# Editing a Nanobody Against the Bacteriocin-Protection Protein, One Candidate at a Time

The target is the bacteriocin-protection protein from a Gemmatimonadota bacterium, possibly one domain of it.

Target sequence: MSGLPEAPRGRTGSSASDGPPPSAGLHFFPTATHLRTWYEENHDRFDELWVGYYKKGTGLPTVSIAESIDQALCFGWIDGLKRSVDDKSYKVRFTPRRRRSRWSERNLKRMELLIEAGQVAEAGLAAYPGPEALKEVAGRPPRPRACRLGG

Starting nanobody, the first incumbent: QVQLQESGGGLVAAGGSLRLSCAASGNIDDVYIMGWYRQAPGKERELVASIDYTGLTLYADSVKGRFTISRDNAKNTVYLAMASLKPEDTAVYYCAASSSSESDEEVDSGDYISYWGQGTQVTVSS

Every structure and every verdict on binding below is a prediction, computed from a model of the interface and never measured. Residues are numbered sequentially along each chain.

1. The first candidate carries S50R, an edit in CDR2 of the nanobody. My guess is that S50R weakens binding. In the incumbent, S50 is a small polar residue that hydrogen-bonds to R106, on a helix of the target. With arginine there, the model settles on no trustworthy placement, so no new contacts can be read. A likely reason is charge: the edit sets a positive side chain beside a positive target residue. The starting design remains the incumbent.

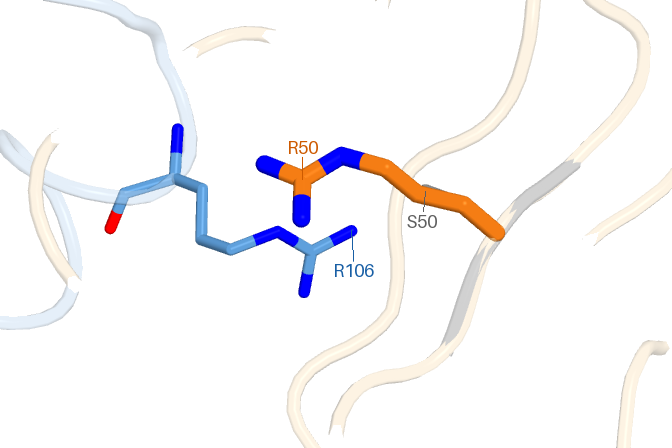
S50R laid onto the earlier design's pose, with the old side chain in gray, the new one in orange and the target's R106 in blue. The close-ups each come from a single predicted structure, whose polar contacts are dashed; some don't hold up in repeat predictions, and the text doesn't count them.

2. The second candidate carries D52A, also in CDR2. Under D52A, the affinity of this binder is predicted to move sharply downward. D52 lies against the target's R106 and forms a salt bridge with it. Alanine is short and uncharged, and the model finds no dependable pose for the edited binder. The loss of the negative charge that pairs with R106 probably accounts for much of the drop. S50 and D52 stay as they were.

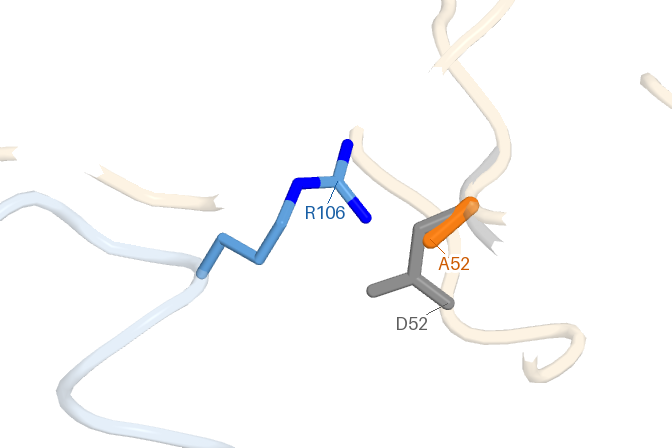
D52A laid onto the earlier design's pose, with the target's R106 drawn.

3. The third candidate makes three edits in CDR3 together: S103D, E105Y and Y112F. According to the prediction, the trio makes the binder better at holding the target. S103 only touches the target's I78. In its place, D103 reaches I78, W103 and N107, forms a salt bridge with R97, and hydrogen-bonds to S104 (side chain and backbone) and to N107. The other two edits gain no steady contact: E105 had brushed R98 and R102, and Y112 had rested on R145. The pose also shifts. The unedited D104 gives up its salt bridge with R97 but gains a backbone-to-backbone hydrogen bond with R102, while E106 gains a salt bridge with R102. The new acid at 103 suits this arginine-rich loop, but the edits came together, so none can be credited alone. All three are carried forward in the new incumbent.

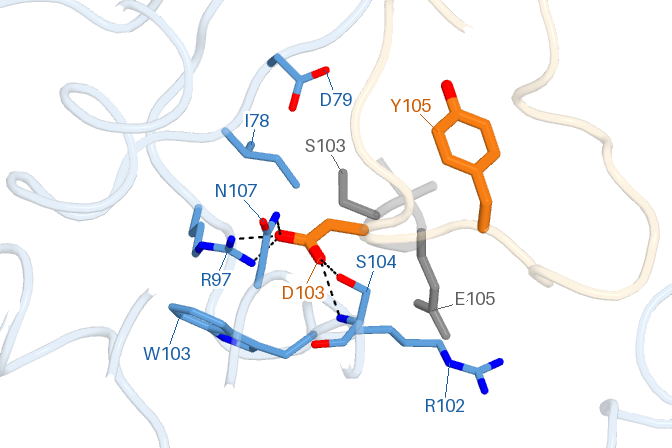
S103D and E105Y, with the target's I78, D79, R97, R102, W103, S104 and N107 drawn.

4. The fourth candidate carries L56I in CDR2. My guess is that L56I strengthens binding. L56 rests on R106, K109 and R110, along one target helix, and its backbone hydrogen-bonds to R106. I56 keeps every one of these contacts. Leucine and isoleucine are equally greasy and differ only in where the side chain branches, so the contacts do not explain the predicted gain. The edit is carried forward, and the incumbent now has I56 alongside D103, Y105 and F112.

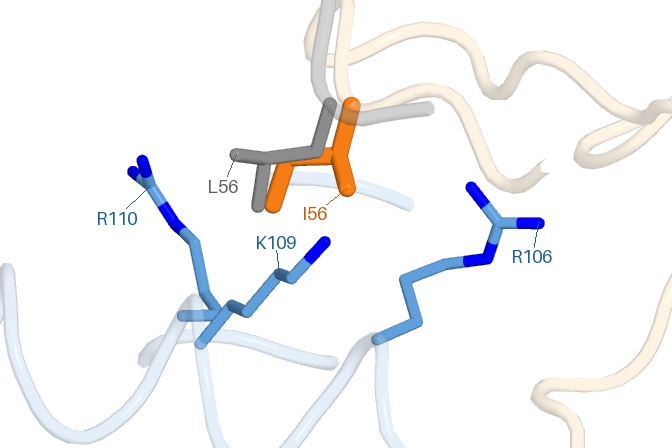
L56I, with the target's R106, K109 and R110 drawn.

5. The fifth candidate carries D104L in CDR3. Under D104L, the predicted affinity of this binder moves far downward. D104 hydrogen-bonds to S101 and to the backbone of R102, in a target loop, and also pairs with R102 backbone to backbone. L104 keeps no steady contact. The pose shifts too, and the binder loses the salt bridges from E102 to R106 and from D103 to R97. New contacts, such as Y105 against P142, do not make up for this in the prediction. Leucine cannot supply the polar, charged side chain that this loop had engaged, which is a plausible cause. D104 is kept.

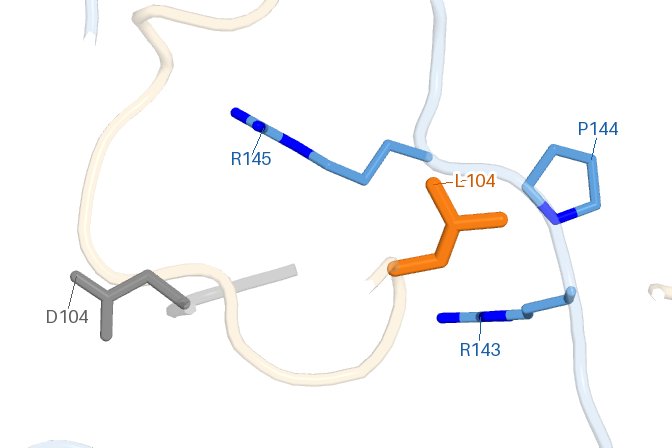
D104L, with the old binder laid onto the new pose and the target's R143, P144 and R145 drawn.

6. The sixth candidate carries L58S, near the end of CDR2. According to the prediction, L58S makes the binder much worse at holding the target. L58 rests on E105 and R106 of the target helix, whereas S58 touches nothing steadily. Nearby contacts go as well: Y32 leaves A66, and both S50 and the backbone of I56 lose their hydrogen bonds to R106. L47 and E102 move onto P142 instead. Serine is probably too small and too polar to fill leucine's place. L58 is kept.

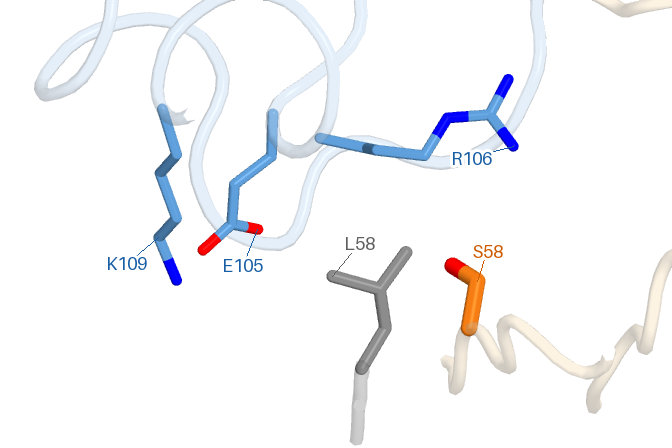
L58S, with the target's E105, R106 and K109 drawn.

7. The seventh candidate carries S99G, at the start of the CDR3 contact region. My guess is that S99G weakens binding severely. Yet S99 makes only a faint contact with the target's K82, in a strand, and G99 yields no pose firm enough to interpret. So slight a contact does not explain so large a predicted loss, and the cause stays open. S99 is kept.

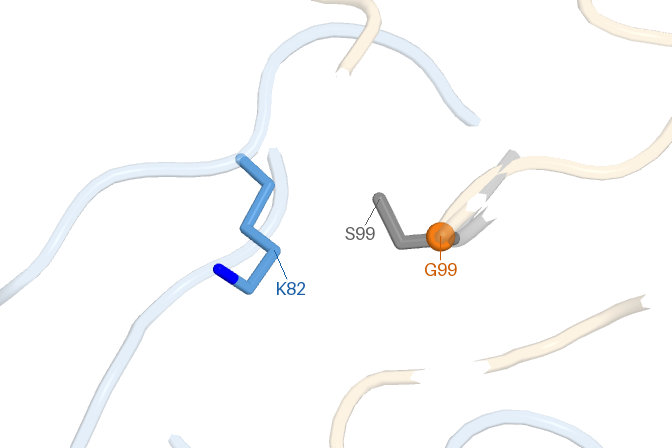
S99G laid onto the earlier design's pose, with the target's K82 drawn.

8. The eighth candidate carries D30E in CDR1. Under D30E, the affinity of this binder is predicted to move upward. D30 touches K82 and Y90, on target strands, and forms a salt bridge with K82. E30 does all of this too. Elsewhere, N27 now meets K55 and S101 adds a hydrogen bond to N107. Glutamate keeps the negative charge on a slightly longer side chain, which fits the retained salt bridge, though the direct contacts alone do not account for the gain. The edit is carried forward, so the incumbent now has E30 as well.

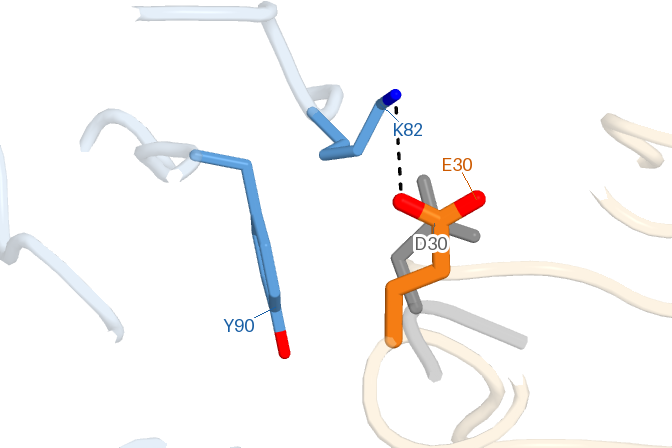
D30E, with the target's K82 and Y90 drawn.

9. The ninth candidate carries L58D, returning to the CDR2 position that rests on E105 and R106. According to the prediction, L58D makes the binder far worse at holding the target. D58 leaves both residues and only grazes P142, and the whole binder adopts a different pose. A negative charge might have been expected to favor R106, but E105 is negative too, and aspartate lacks leucine's greasy surface. As with serine, the likely fault is the loss of that surface. L58 is kept.

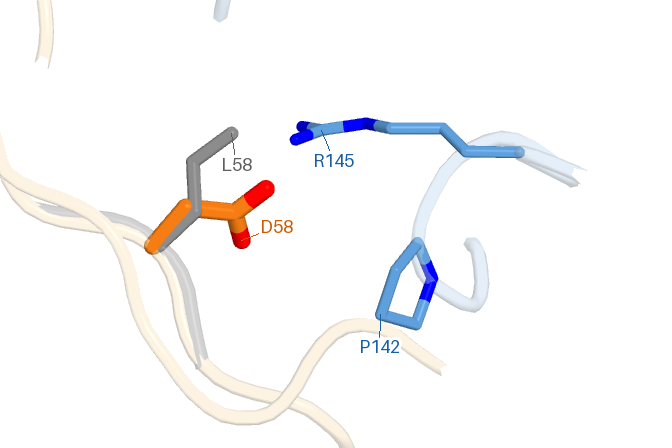
L58D, with the old binder laid onto the new pose and the target's P142 and R145 drawn.

10. The tenth candidate carries D29F in CDR1. My guess is that D29F weakens binding by a wide margin. D29 rests on K56, its side chain hydrogen-bonds to the backbone of K56, and its own backbone hydrogen-bonds to Y90. With phenylalanine, the model offers no pose to rely on. The bulky aromatic ring cannot replace aspartate's hydrogen bond, which may be what costs the binder its footing here. D29 is kept.

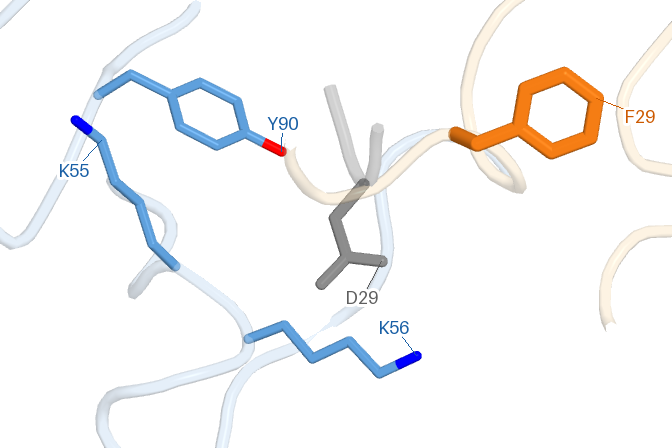
D29F laid onto the earlier design's pose, with the target's K55, K56 and Y90 drawn.

11. The eleventh candidate carries L58F, again at the CDR2 position beside E105 and R106. Under L58F, the predicted affinity of this binder moves steeply downward. Phenylalanine is as greasy as leucine, yet the model reaches no confident placement. Greasiness alone therefore seems not to be enough, and the larger ring may simply not fit. L58 is kept.

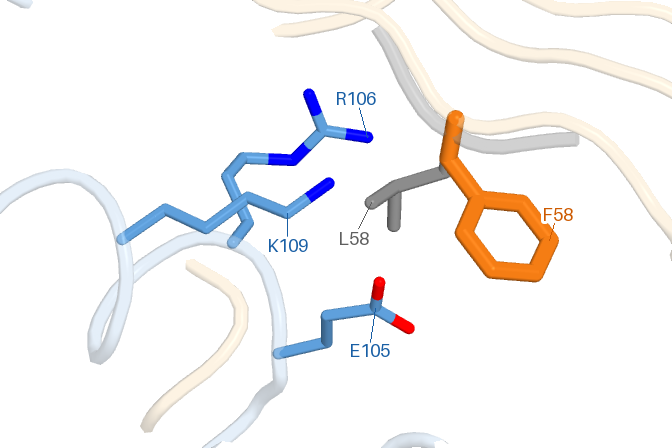
L58F laid onto the earlier design's pose, with the target's E105, R106 and K109 drawn.

12. The twelfth candidate combines T54D in CDR2 with D104F and D111P in CDR3. According to the prediction, this set makes the binder much worse at holding the target. T54 rests on R110. D104 now forms a salt bridge with R98 and keeps its hydrogen bonds to the backbone of R102, while D111 has no steady contact. No reliable pose emerges, so the fate of each contact is unknown. Losing the acid at 104 is a plausible contributor, given the result for D104L, but the edits cannot be separated. None is carried forward.

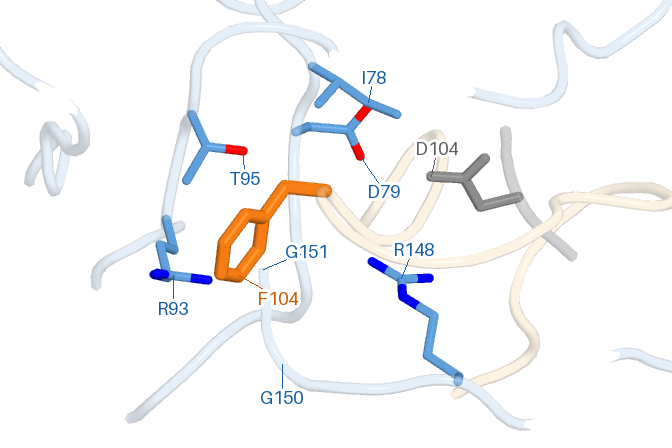
D104F laid onto the earlier design's pose, with the target's I78, D79, R93, T95, R148, G150 and G151 drawn.

13. The thirteenth candidate carries E102I in CDR3. My guess is that E102I weakens binding drastically. E102 lies against R106 and forms a salt bridge with it, whereas I102 has no steady contact. The pose shifts, and the backbone hydrogen bonds from D29 to Y90 and from I56 to R106 disappear, as does D103's contact with N107. Isoleucine carries no charge to pair with arginine, the probable root of the loss. E102 is kept.

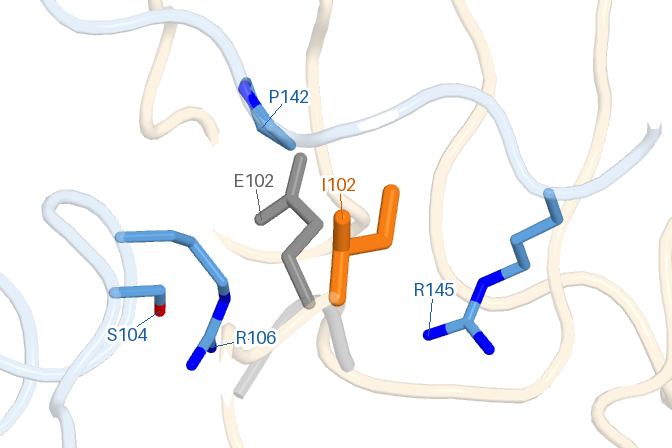
E102I, with the target's S104, R106, P142 and R145 drawn.

14. The fourteenth candidate combines D52E in CDR2 with S99Y and E102T in CDR3. Under these edits, the affinity of this binder is predicted to move far downward. D52 and E102 both form salt bridges with R106, and S99 touches K82. The model finds no trustworthy pose for the set. Threonine removes one of the two charges facing R106, which may contribute, but the shares of D52E and S99Y cannot be told apart. The incumbent is unchanged.

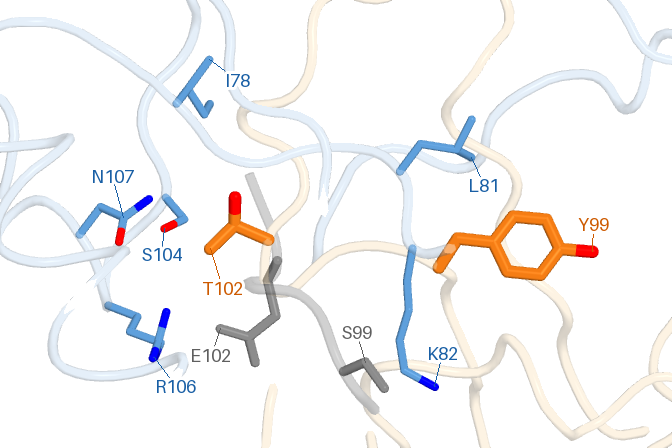
E102T and S99Y, with the target's I78, L81, K82, S104, R106 and N107 drawn.

15. The fifteenth candidate carries Y32G in CDR1. According to the prediction, Y32G makes the binder far worse at holding the target. Y32 lies on I65, A66 and I69, a greasy patch on a target helix. Glycine has no side chain to cover that patch, a likely reason why no confident pose survives. Y32 is kept.

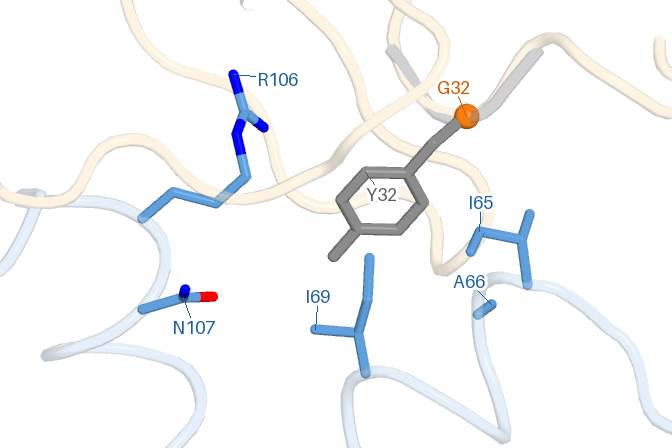
Y32G laid onto the earlier design's pose, with the target's I65, A66, I69, R106 and N107 drawn.

16. The sixteenth candidate carries S101A in CDR3. My guess is that S101A weakens binding heavily. S101 hydrogen-bonds to D79 through both side chain and backbone, and to N107 as well. Alanine is nearly the same size but lacks the hydroxyl group, so the side chain's hydrogen bonds are probably what is missed. The model gives no dependable pose to confirm it. S101 is kept.

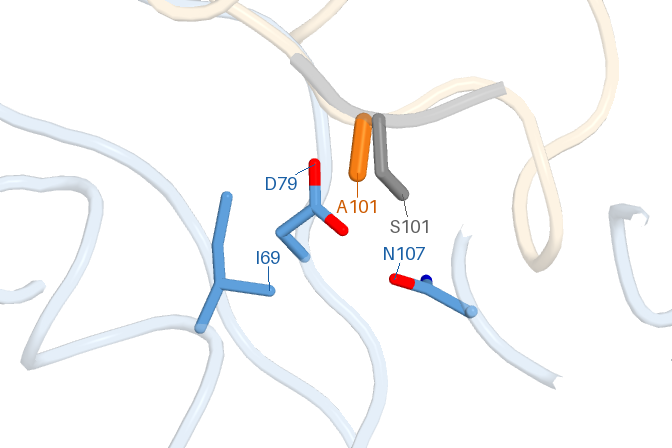
S101A laid onto the earlier design's pose, with the target's I69, D79 and N107 drawn.

The overall best is the eighth candidate, which carries D30E, L56I, S103D, E105Y and Y112F. Its predicted improvement over the starting design is large.

Final sequence: QVQLQESGGGLVAAGGSLRLSCAASGNIDEVYIMGWYRQAPGKERELVASIDYTGITLYADSVKGRFTISRDNAKNTVYLAMASLKPEDTAVYYCAASSSSEDDYEVDSGDFISYWGQGTQVTVSS

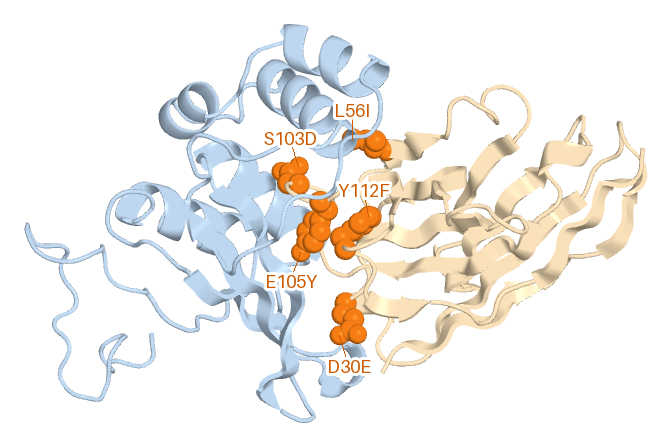
The whole final complex, with the target in pale blue, the binder in pale orange and the side chains that differ from the start as orange spheres.

What this target wants, as far as the predictions show, is a binder that meets its positive surface with well-placed acids. R106 is the hub. The predictions favor acids at 52 and 102 to pair with it, and a small polar residue rather than arginine at 50. D52E was tried only in company, so whether glutamate would serve at 52 is open. At 104, aspartate is favored against the loop around R98 and R102. D103 makes promising contacts with the same region, though its benefit was never isolated from E105Y and Y112F.

Around these charges, the predictions favor a few close-fitting neutral contacts. Position 58 wants leucine: serine, aspartate and phenylalanine all fared far worse. Position 56 accepts a branched greasy residue, with isoleucine preferred, and Y32 covers the patch at I65, A66 and I69. At the other edge, aspartate is favored over phenylalanine at 29, and glutamate over aspartate at 30, facing K82. S101 should keep its hydroxyl for D79 and N107. S99 is best left alone, although its contacts do not say why.

The edits to avoid are those that swap an interface acid for a greasy residue, add positive charge beside R106, or strip the side chain from Y32 or S99.